# Substitutions in a nanobody against bacterial ribonuclease P protein

Target, the protein component of ribonuclease P: MREYSFPKSHRIKKRRDYIELSKSGNRIQDRYFIVLYKKNQLLGSRLGITVSKKVGGAVNRNRLKRIIREAYRLNRKHLTEHIDINIIVKKLASNIQFEIVLPSLKTILDRACEKK

Starting nanobody (VHH): EVQLQASGGGLVQAGGSLRLSCAASGRTSDLPIFAWFRQAPGKEREFVTAIRLDDGTTSYTDSVKGRFTISRDNAKNTVYLEMNSLKPEDTAVYYCATDNIYVEPLYRRPKEYDYWGQGTQVTVSS

In silico complex, binder last:
């Protein structure tokens, strides 16, 4: 598997898994993102990315998904547990650049993996 | 980077009411949470209430439920604590706090907050 690829096994695919995460998952948020996560019993962590139409048009929403996937990929090697994680983009983040996304997600993922 | 100013404390008889204010200035856009803590003499700072700013969800410690109400005015970057049916055990210095990150359920811990107001004294006489 290429280091920067994002295979289907690393993605949350089913709507019910997103709903379960929203109902019973843990929550972390900063100025840009709301992050819902829950430990899973799978062989690895899975990523979902939620960008509503209120954040921007389709081209921008796809740009946001791309930079968030890349920032997640670069940070996932520091995950100490297998989690399902949905990253919800707030409207403030509509024009956010990778240089801000990367440290923001690092902080969030570090807090998600803390034992407490 | 965020400055908080708490005000509105005072002396009040049991059963009375007070309204505290916490005005935020500096980098205040899209902060995820505000909280109120209190510290009675000889005790550790304890959680009172918080409001999640993305959707207005509130949380209260059990001893204040039904008596205290947290609210916000986004236009003024101000958070309020309305305290009704005050009891002598509510006597404390009240602090407002905020942070750039919200972590459920850890938001009830004082160490999760980087920005604090100076505090305002509330004294409830019996």
């Amino acid at each position: 598997m290429r280091e920067y690829s994002f295979p289907k096994s690393h993605r949350i695919k089913k709507r019910r898994d997103y709903i379960e995460l929203s109902k019973s998952g843990n929550r972390i948020q900063d100025r840009y993102f709301i992050v819902l996560y829950k430990k899973n019993q799978l062989l690895g962590s899975r990523l979902g990315i939620t960008v509503s139409k209120k954040v921007g048009g389709a081209v921008n929403r796809n740009r946001l998904k791309r930079i968030i996937r890349e920032a997640y990929r670069l940070n996932r090697k520091h995950l100490t547990e297998h989690i399902d994680i949905n990253i919800i983009v707030k409207k403030l983040a509509s024009n956010i650049q990778f240089e801000i996304v990367l440290p923001s997600l690092k902080t969030i993922l570090d807090r998600a993996c803390e034992k407490k | 980077e965020v400055q908080l100013q708490a005000s509105g404390g005072g002396l009040v008889q049991a059963g009375g009411s007070l309204r505290l204010s916490c005005a935020a200035s500096g980098r205040t856009s899209d902060l995820p949470i505000f909280a109120w803590f209190r510290q009675a003499p000889g005790k550790e700072r304890e959680f009172v209430t918080a409001i999640r700013l993305d959707d207005g969800t509130t949380s209260y410690t059990d001893s204040v439920k039904g008596r205290f109400t947290i609210s916000r005015d986004n236009a003024k970057n101000t958070v309020y604590l309305e305290m009704n049916s005050l009891k002598p055990e509510d006597t404390a210095v009240y602090y407002c706090a905020t942070d750039n990150i919200y972590v459920e359920p850890l938001y009830r811990r004082p160490k999760e907050y980087d920005y604090w107001g100076q505090g305002t004294q509330v004294t409830v006489s019996s």

The target site comprises a strand region at N26–D30 with neighboring Y37, a helix bearing T107, I108 and R111, and loop residues including R31, K90 and E114–K116. Numbering is sequential along each chain, not an antibody scheme.

Initially, binder Y102 and E104 in CDR3 pair with the backbone of target Q29 and R27. Binder P32 in CDR1 rests against target Q29 and D30, while binder R52 in CDR2 lies near the like charge of target R27.

However plausible, the structures and binding effects here are computed, not measured. Each candidate is compared with the parent sequence, the best design so far.

## 1. Positions 32, 105 and 112

P to F at position 32, P to E at 105 and E to V at 112 are together predicted to strengthen binding. Binder F32 extends proline's packing on target Q29 and D30 to R31, plausibly through its larger surface. Binder E105 grazes target N26. V112 gives up a salt bridge to target R111, but binder D99 gains one. The individual contributions are unresolved, and all three substitutions enter the parent sequence.

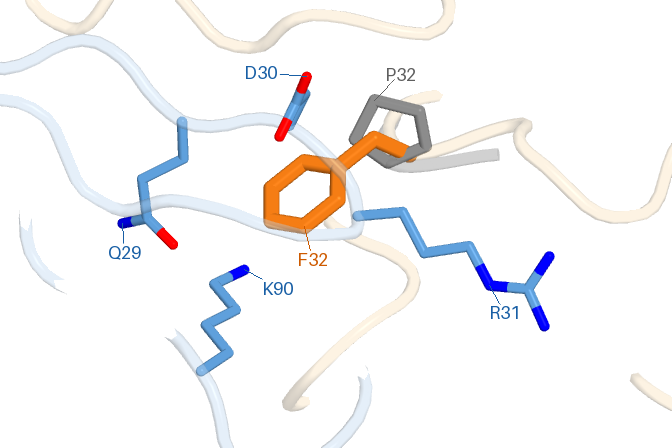
P to F at 32 near target Q29, D30 and R31, with the old binder laid onto the new pose, the old side chain gray, the new orange and target residues blue. Dashes in these pictures mark polar contacts in a single prediction; the text counts only contacts that most of the models share.

## 2. Positions 102 and 111

With Y to F at position 102 and K to S at 111, the modelled interaction gets much weaker, and no reliable pose emerges. Binder Y102 bonds to target Q29 through its backbone, which phenylalanine could also do, and binder K111 only brushes target K116. These contacts do not explain the loss.

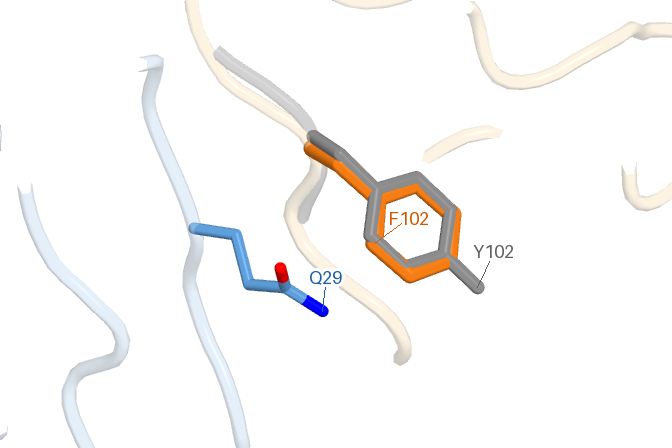
Y to F at 102 beside target Q29.

## 3. Positions 99, 101 and 112

D to E at position 99, I to D at 101 and V to Q at 112 are predicted to weaken binding greatly, leaving the pose uncertain. In the parent sequence, I101 packs against target T107 and I108, where a carboxylate would probably be costly to bury. Lengthening binder D99 may also disturb its salt bridge to target R111.

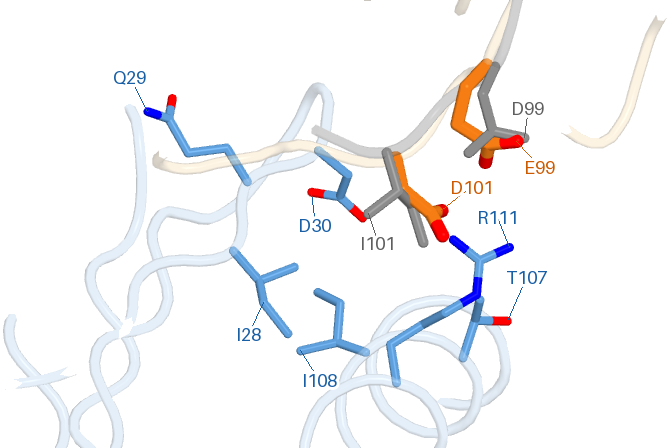
I to D at 101 and D to E at 99, overlaid on the parent pose near target T107, I108 and R111.

## 4. Positions 30 and 105

This candidate carries D to M at position 30 and E to T at 105, and predicted binding is far weaker. It has no dependable pose. Methionine cannot reproduce the salt bridge from binder D30 to target R31, which may matter more here than E105's light touch on target N26.

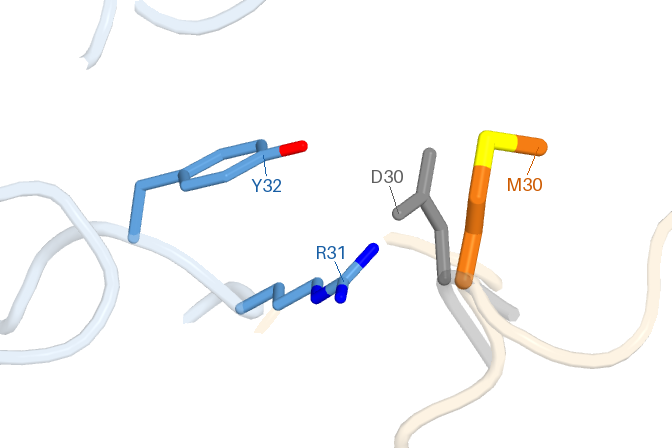
D to M at 30, overlaid on the parent pose near target R31 and Y32.

## 5. Positions 30, 32 and 101

D to E at position 30, F to K at 32 and I to Y at 101 make the modelled interaction much weaker, with no settled placement. Binder E30 retains its charge, but K32 would put a positive charge where the ring meets target R31. Tyrosine may also be too bulky for I101's place against the target helix.

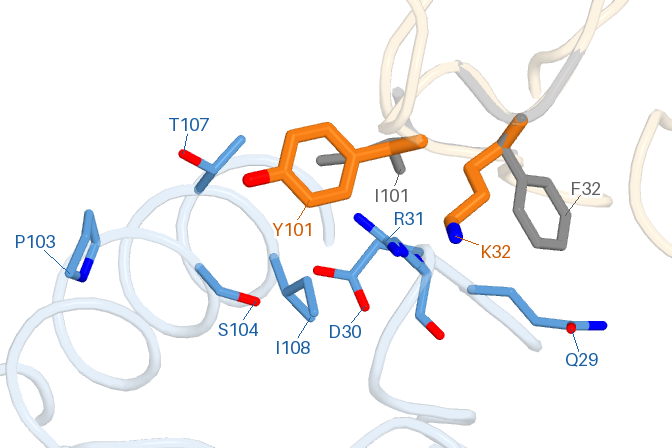
I to Y at 101 and F to K at 32, overlaid on the parent pose near target R31, T107 and I108.

## 6. Positions 99 and 102

For D to T at position 99 with Y to K at 102, the prediction is a large weakening and an uncertain pose. Binder T99 cannot form aspartate's salt bridge to target R111. K102 replaces the ring at the backbone pairing with target Q29, bringing positive charge to an already basic site. Either could contribute.

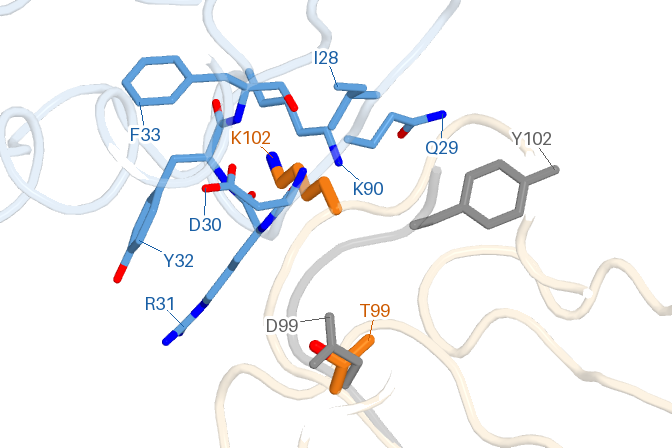
Y to K at 102 and D to T at 99, overlaid on the parent pose near target Q29, D30 and R31.

## 7. Positions 32 and 112

F to N at position 32 and V to Q at 112 are predicted to weaken binding sharply. The nanobody cannot be placed reliably. Binder V112 has only marginal contact with target R111 and K116, so losing F32's broad cover of target Q29–R31 is the likelier cause.

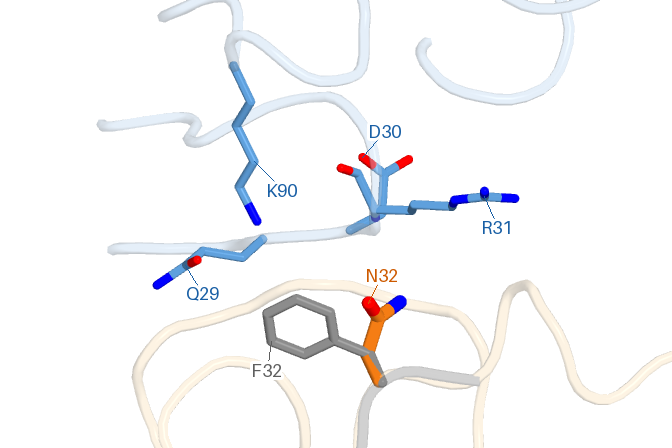
F to N at 32, overlaid on the parent pose near target Q29, D30 and R31.

## 8. Positions 101, 102 and 114

With I to S at position 101, Y to R at 102 and D to Y at 114, modelled binding becomes far weaker and the pose doubtful. The substitutions shrink the side chain facing target T107 and I108, add positive charge near target Q29, and remove the acid with which binder D114 engages target R111. Their effects cannot be separated.

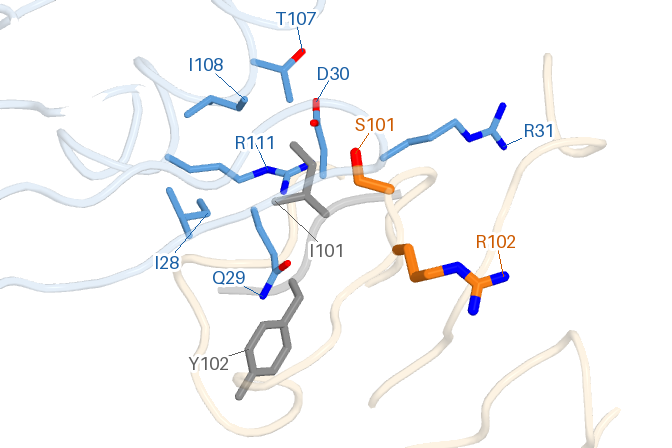
I to S at 101 and Y to R at 102 near target Q29, T107 and I108.

## 9. Positions 29 and 99

S to F at position 29 and D to S at 99 are predicted to strengthen binding greatly. Binder F29 packs on target R31, which serine scarcely reaches; aromatic rings suit arginine's flat, charged end. Binder I101 gains packing on target I28, and V103 on target R111. This packing seems to outweigh the lost salt bridges from binder D99 to target R111 and binder D30 to target R31. Both substitutions join the parent sequence.

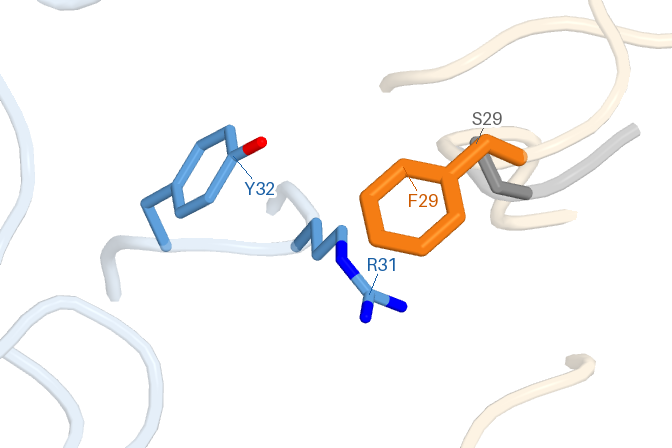
S to F at 29 beside target R31 and Y32.

## 10. Positions 52 and 109

After R to L at position 52 and R to K at 109, the modelled interaction gets stronger. Binder 52 loses its faint contact with target Q29, and 109 trades a hydrogen bond and packing with target K116 for a light touch. Binder E104 gains a hydrogen bond to the backbone of target R27. Less positive charge near a basic surface may help, though the contacts offer no clear explanation. Both substitutions are carried forward.

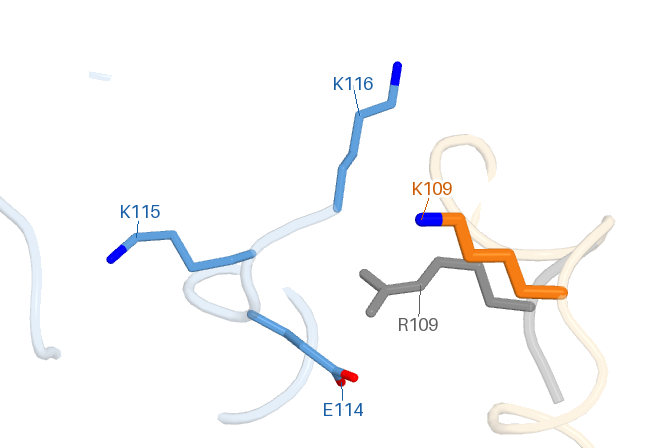
R to K at 109 near target E114, K115 and K116.

## 11. Positions 29 and 102

F to Y at position 29 and Y to Q at 102 are predicted to weaken binding. The new side chains add hydrogen bonds to target R31 and Q29, respectively. However, binder V103 loses its packing on target R111, and E105 on target N26. The added bonds apparently cannot offset a looser CDR3 fit.

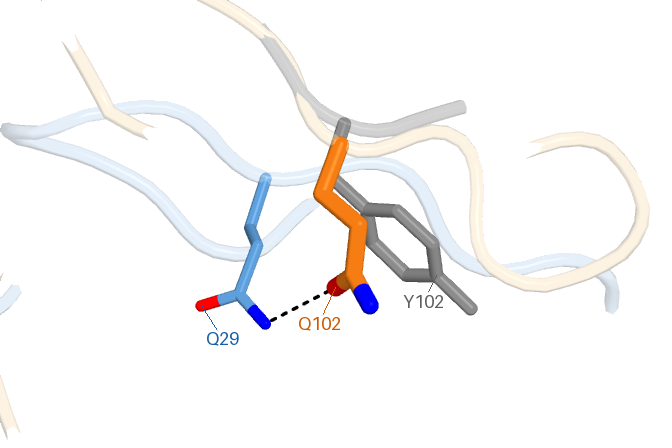
Y to Q at 102 beside target Q29.

## 12. Positions 32, 105 and 106

The modelled interaction gets weaker with F to Y at position 32, E to D at 105 and L to K at 106. Binder Y32 preserves the ring's packing and adds hydrogen bonds to target Q29 and K90. The shorter D105 loses glutamate's bonds to target N26 and Y37, while K106 gives up leucine's packing on target E114 and K116. These CDR3 losses are the likelier cause.

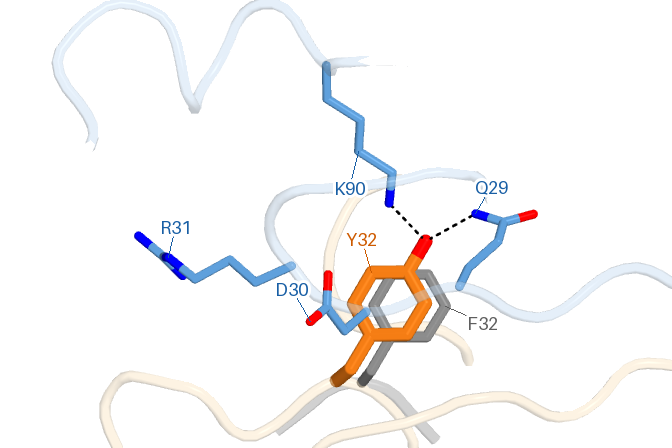
F to Y at 32 near target Q29, R31 and K90.

## 13. Positions 32, 111 and 112

F to N at position 32, K to H at 111 and V to I at 112 weaken predicted binding. Binder N32 hydrogen-bonds to target Q29 and D30 but no longer packs on Q29 or R31. Binder H111 reduces a salt bridge with target E114 to a hydrogen bond. Since I112 still packs on target R111, the other substitutions look more responsible.

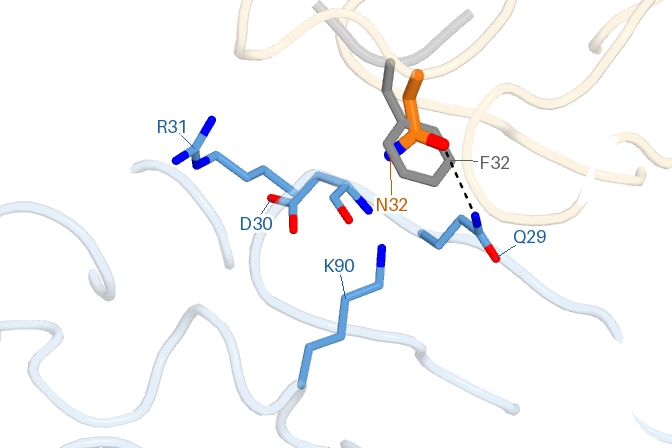
F to N at 32 near target Q29, D30 and R31.

## 14. Positions 102, 103 and 104

Y to N at position 102, V to Q at 103 and E to K at 104 are predicted to weaken binding severely. The backbone pairing survives, but binder Q103 loses valine's packing on target R111. K104 loses glutamate's additional hydrogen bond to target R27 and sets a positive charge beside that arginine. Side-chain chemistry appears to matter even with the backbones paired.

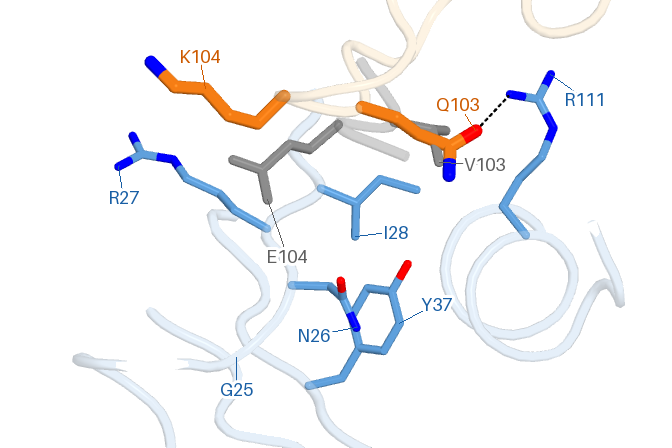
V to Q at 103 and E to K at 104 near target R27, I28 and R111.

## 15. Positions 29, 32 and 104

With F to S at position 29, F to V at 32 and E to T at 104, the modelled interaction gets much weaker. Removing both binder rings ends their packing on target R31, although S29 hydrogen-bonds to it. Binder T104 bonds to the backbone of target G25 and R27 but no longer packs on R27. Polar contacts again seem a poor exchange for packing.

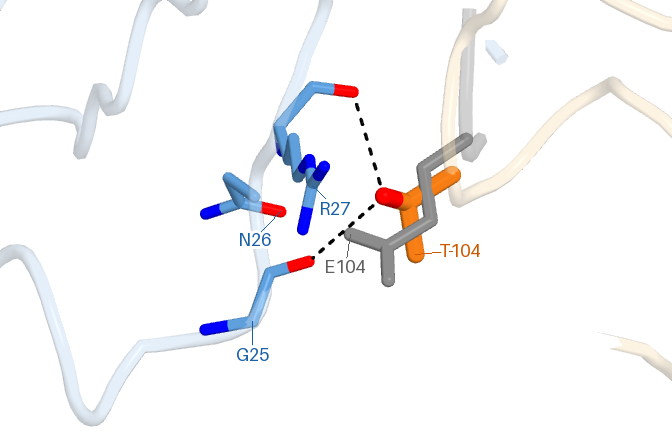
E to T at 104 near target G25, N26 and R27.

## 16. Positions 32 and 100

F to I at position 32 and N to Q at 100 are predicted to weaken binding. Binder I32 packs on target Q29 and D30 but misses R31, and I101 loses its packing on target I28 and I108. Position 100 makes only glancing contact either way, suggesting that 32 needs a ring's shape as well as hydrophobicity.

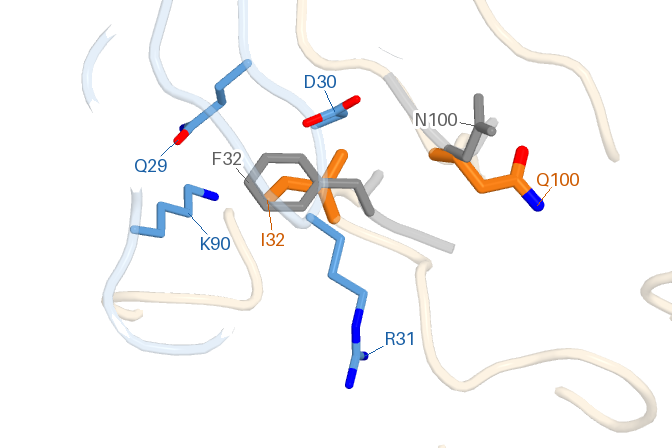
F to I at 32 and N to Q at 100 near target Q29, D30 and R31.

## 17. Positions 30, 57 and 105

D to G at position 30, T to S at 57 and E to G at 105 yield weaker modelled binding. Contacts at binder 30 and 57 remain minimal or absent. G105, however, loses glutamate's hydrogen bonds to target N26 and Y37 and its packing on N26 and K116. Glycine may also loosen the loop.

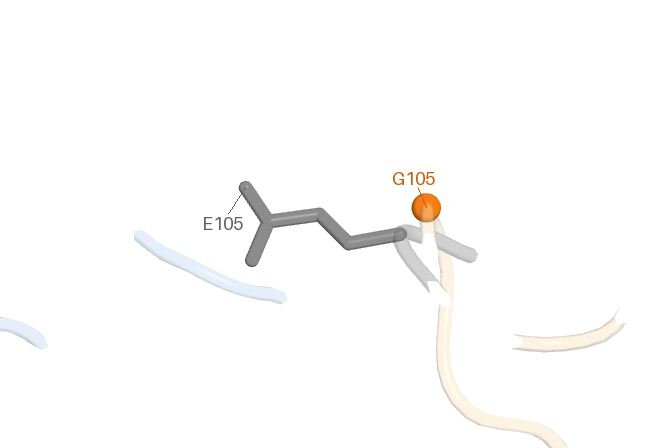
E to G at 105, with the old binder laid onto the new pose and no target residue near enough to draw.

## 18. Positions 54 and 102

D to N at position 54 and Y to T at 102 are predicted to weaken binding greatly. Binder N54 loses aspartate's salt bridge to target K90 and hydrogen bond to target Q29. T102 keeps the backbone pairing, but binder I101 loses its packing on target I108. Both the missing charge and a shifted CDR3 could contribute.

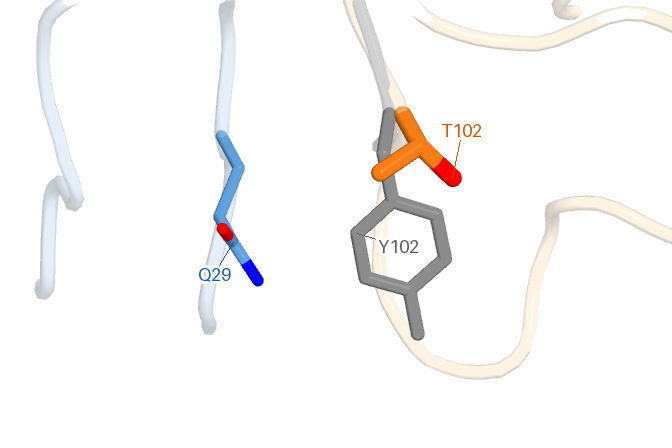
Y to T at 102 beside target Q29.

## What this target wants from a binder

Candidate 10 is the best overall, with a confidently modelled interface and much stronger predicted binding than the start. It carries F29, F32, L52, S99, E105, K109 and V112.

Final sequence: EVQLQASGGGLVQAGGSLRLSCAASGRTFDLFIFAWFRQAPGKEREFVTAILLDDGTTSYTDSVKGRFTISRDNAKNTVYLEMNSLKPEDTAVYYCATSNIYVEELYRKPKVYDYWGQGTQVTVSS

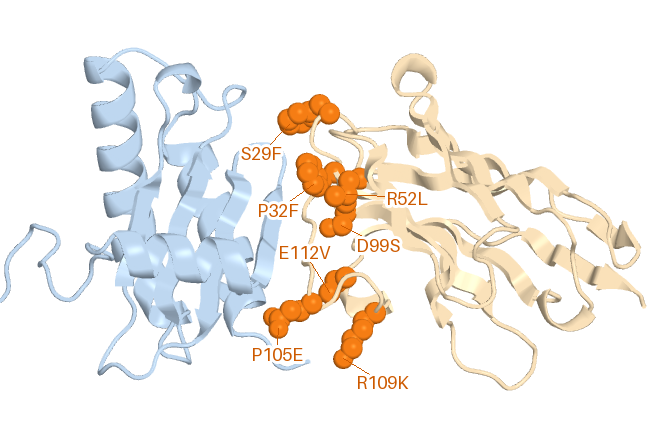
The final complex, with the target pale blue, the binder pale orange and side chains that differ from the start as orange spheres.

Because substitutions are always grouped, the preferences at individual positions are inferences. The predictions favor phenylalanine at binder 29 and 32, packing on target R31. In CDR3, they favor backbone pairing with target R27 and Q29, supported by nonpolar I101 and V103 against target I28 and the helix. L106 against target E114 and K116, and V112 against target R111, extend this packing. Every candidate replacing binder Y102 is predicted to bind more weakly, although its backbone bond does not explain why.

The favored polar residues are binder D54 for target K90 and Q29, E104 for target R27, the long E105 for target N26 and Y37, and K111 for target E114. The predictions argue against positive charge at binder 32, 102 or 104, polar replacements at 101 or 103, shortening 105, and giving up packing merely to add hydrogen bonds.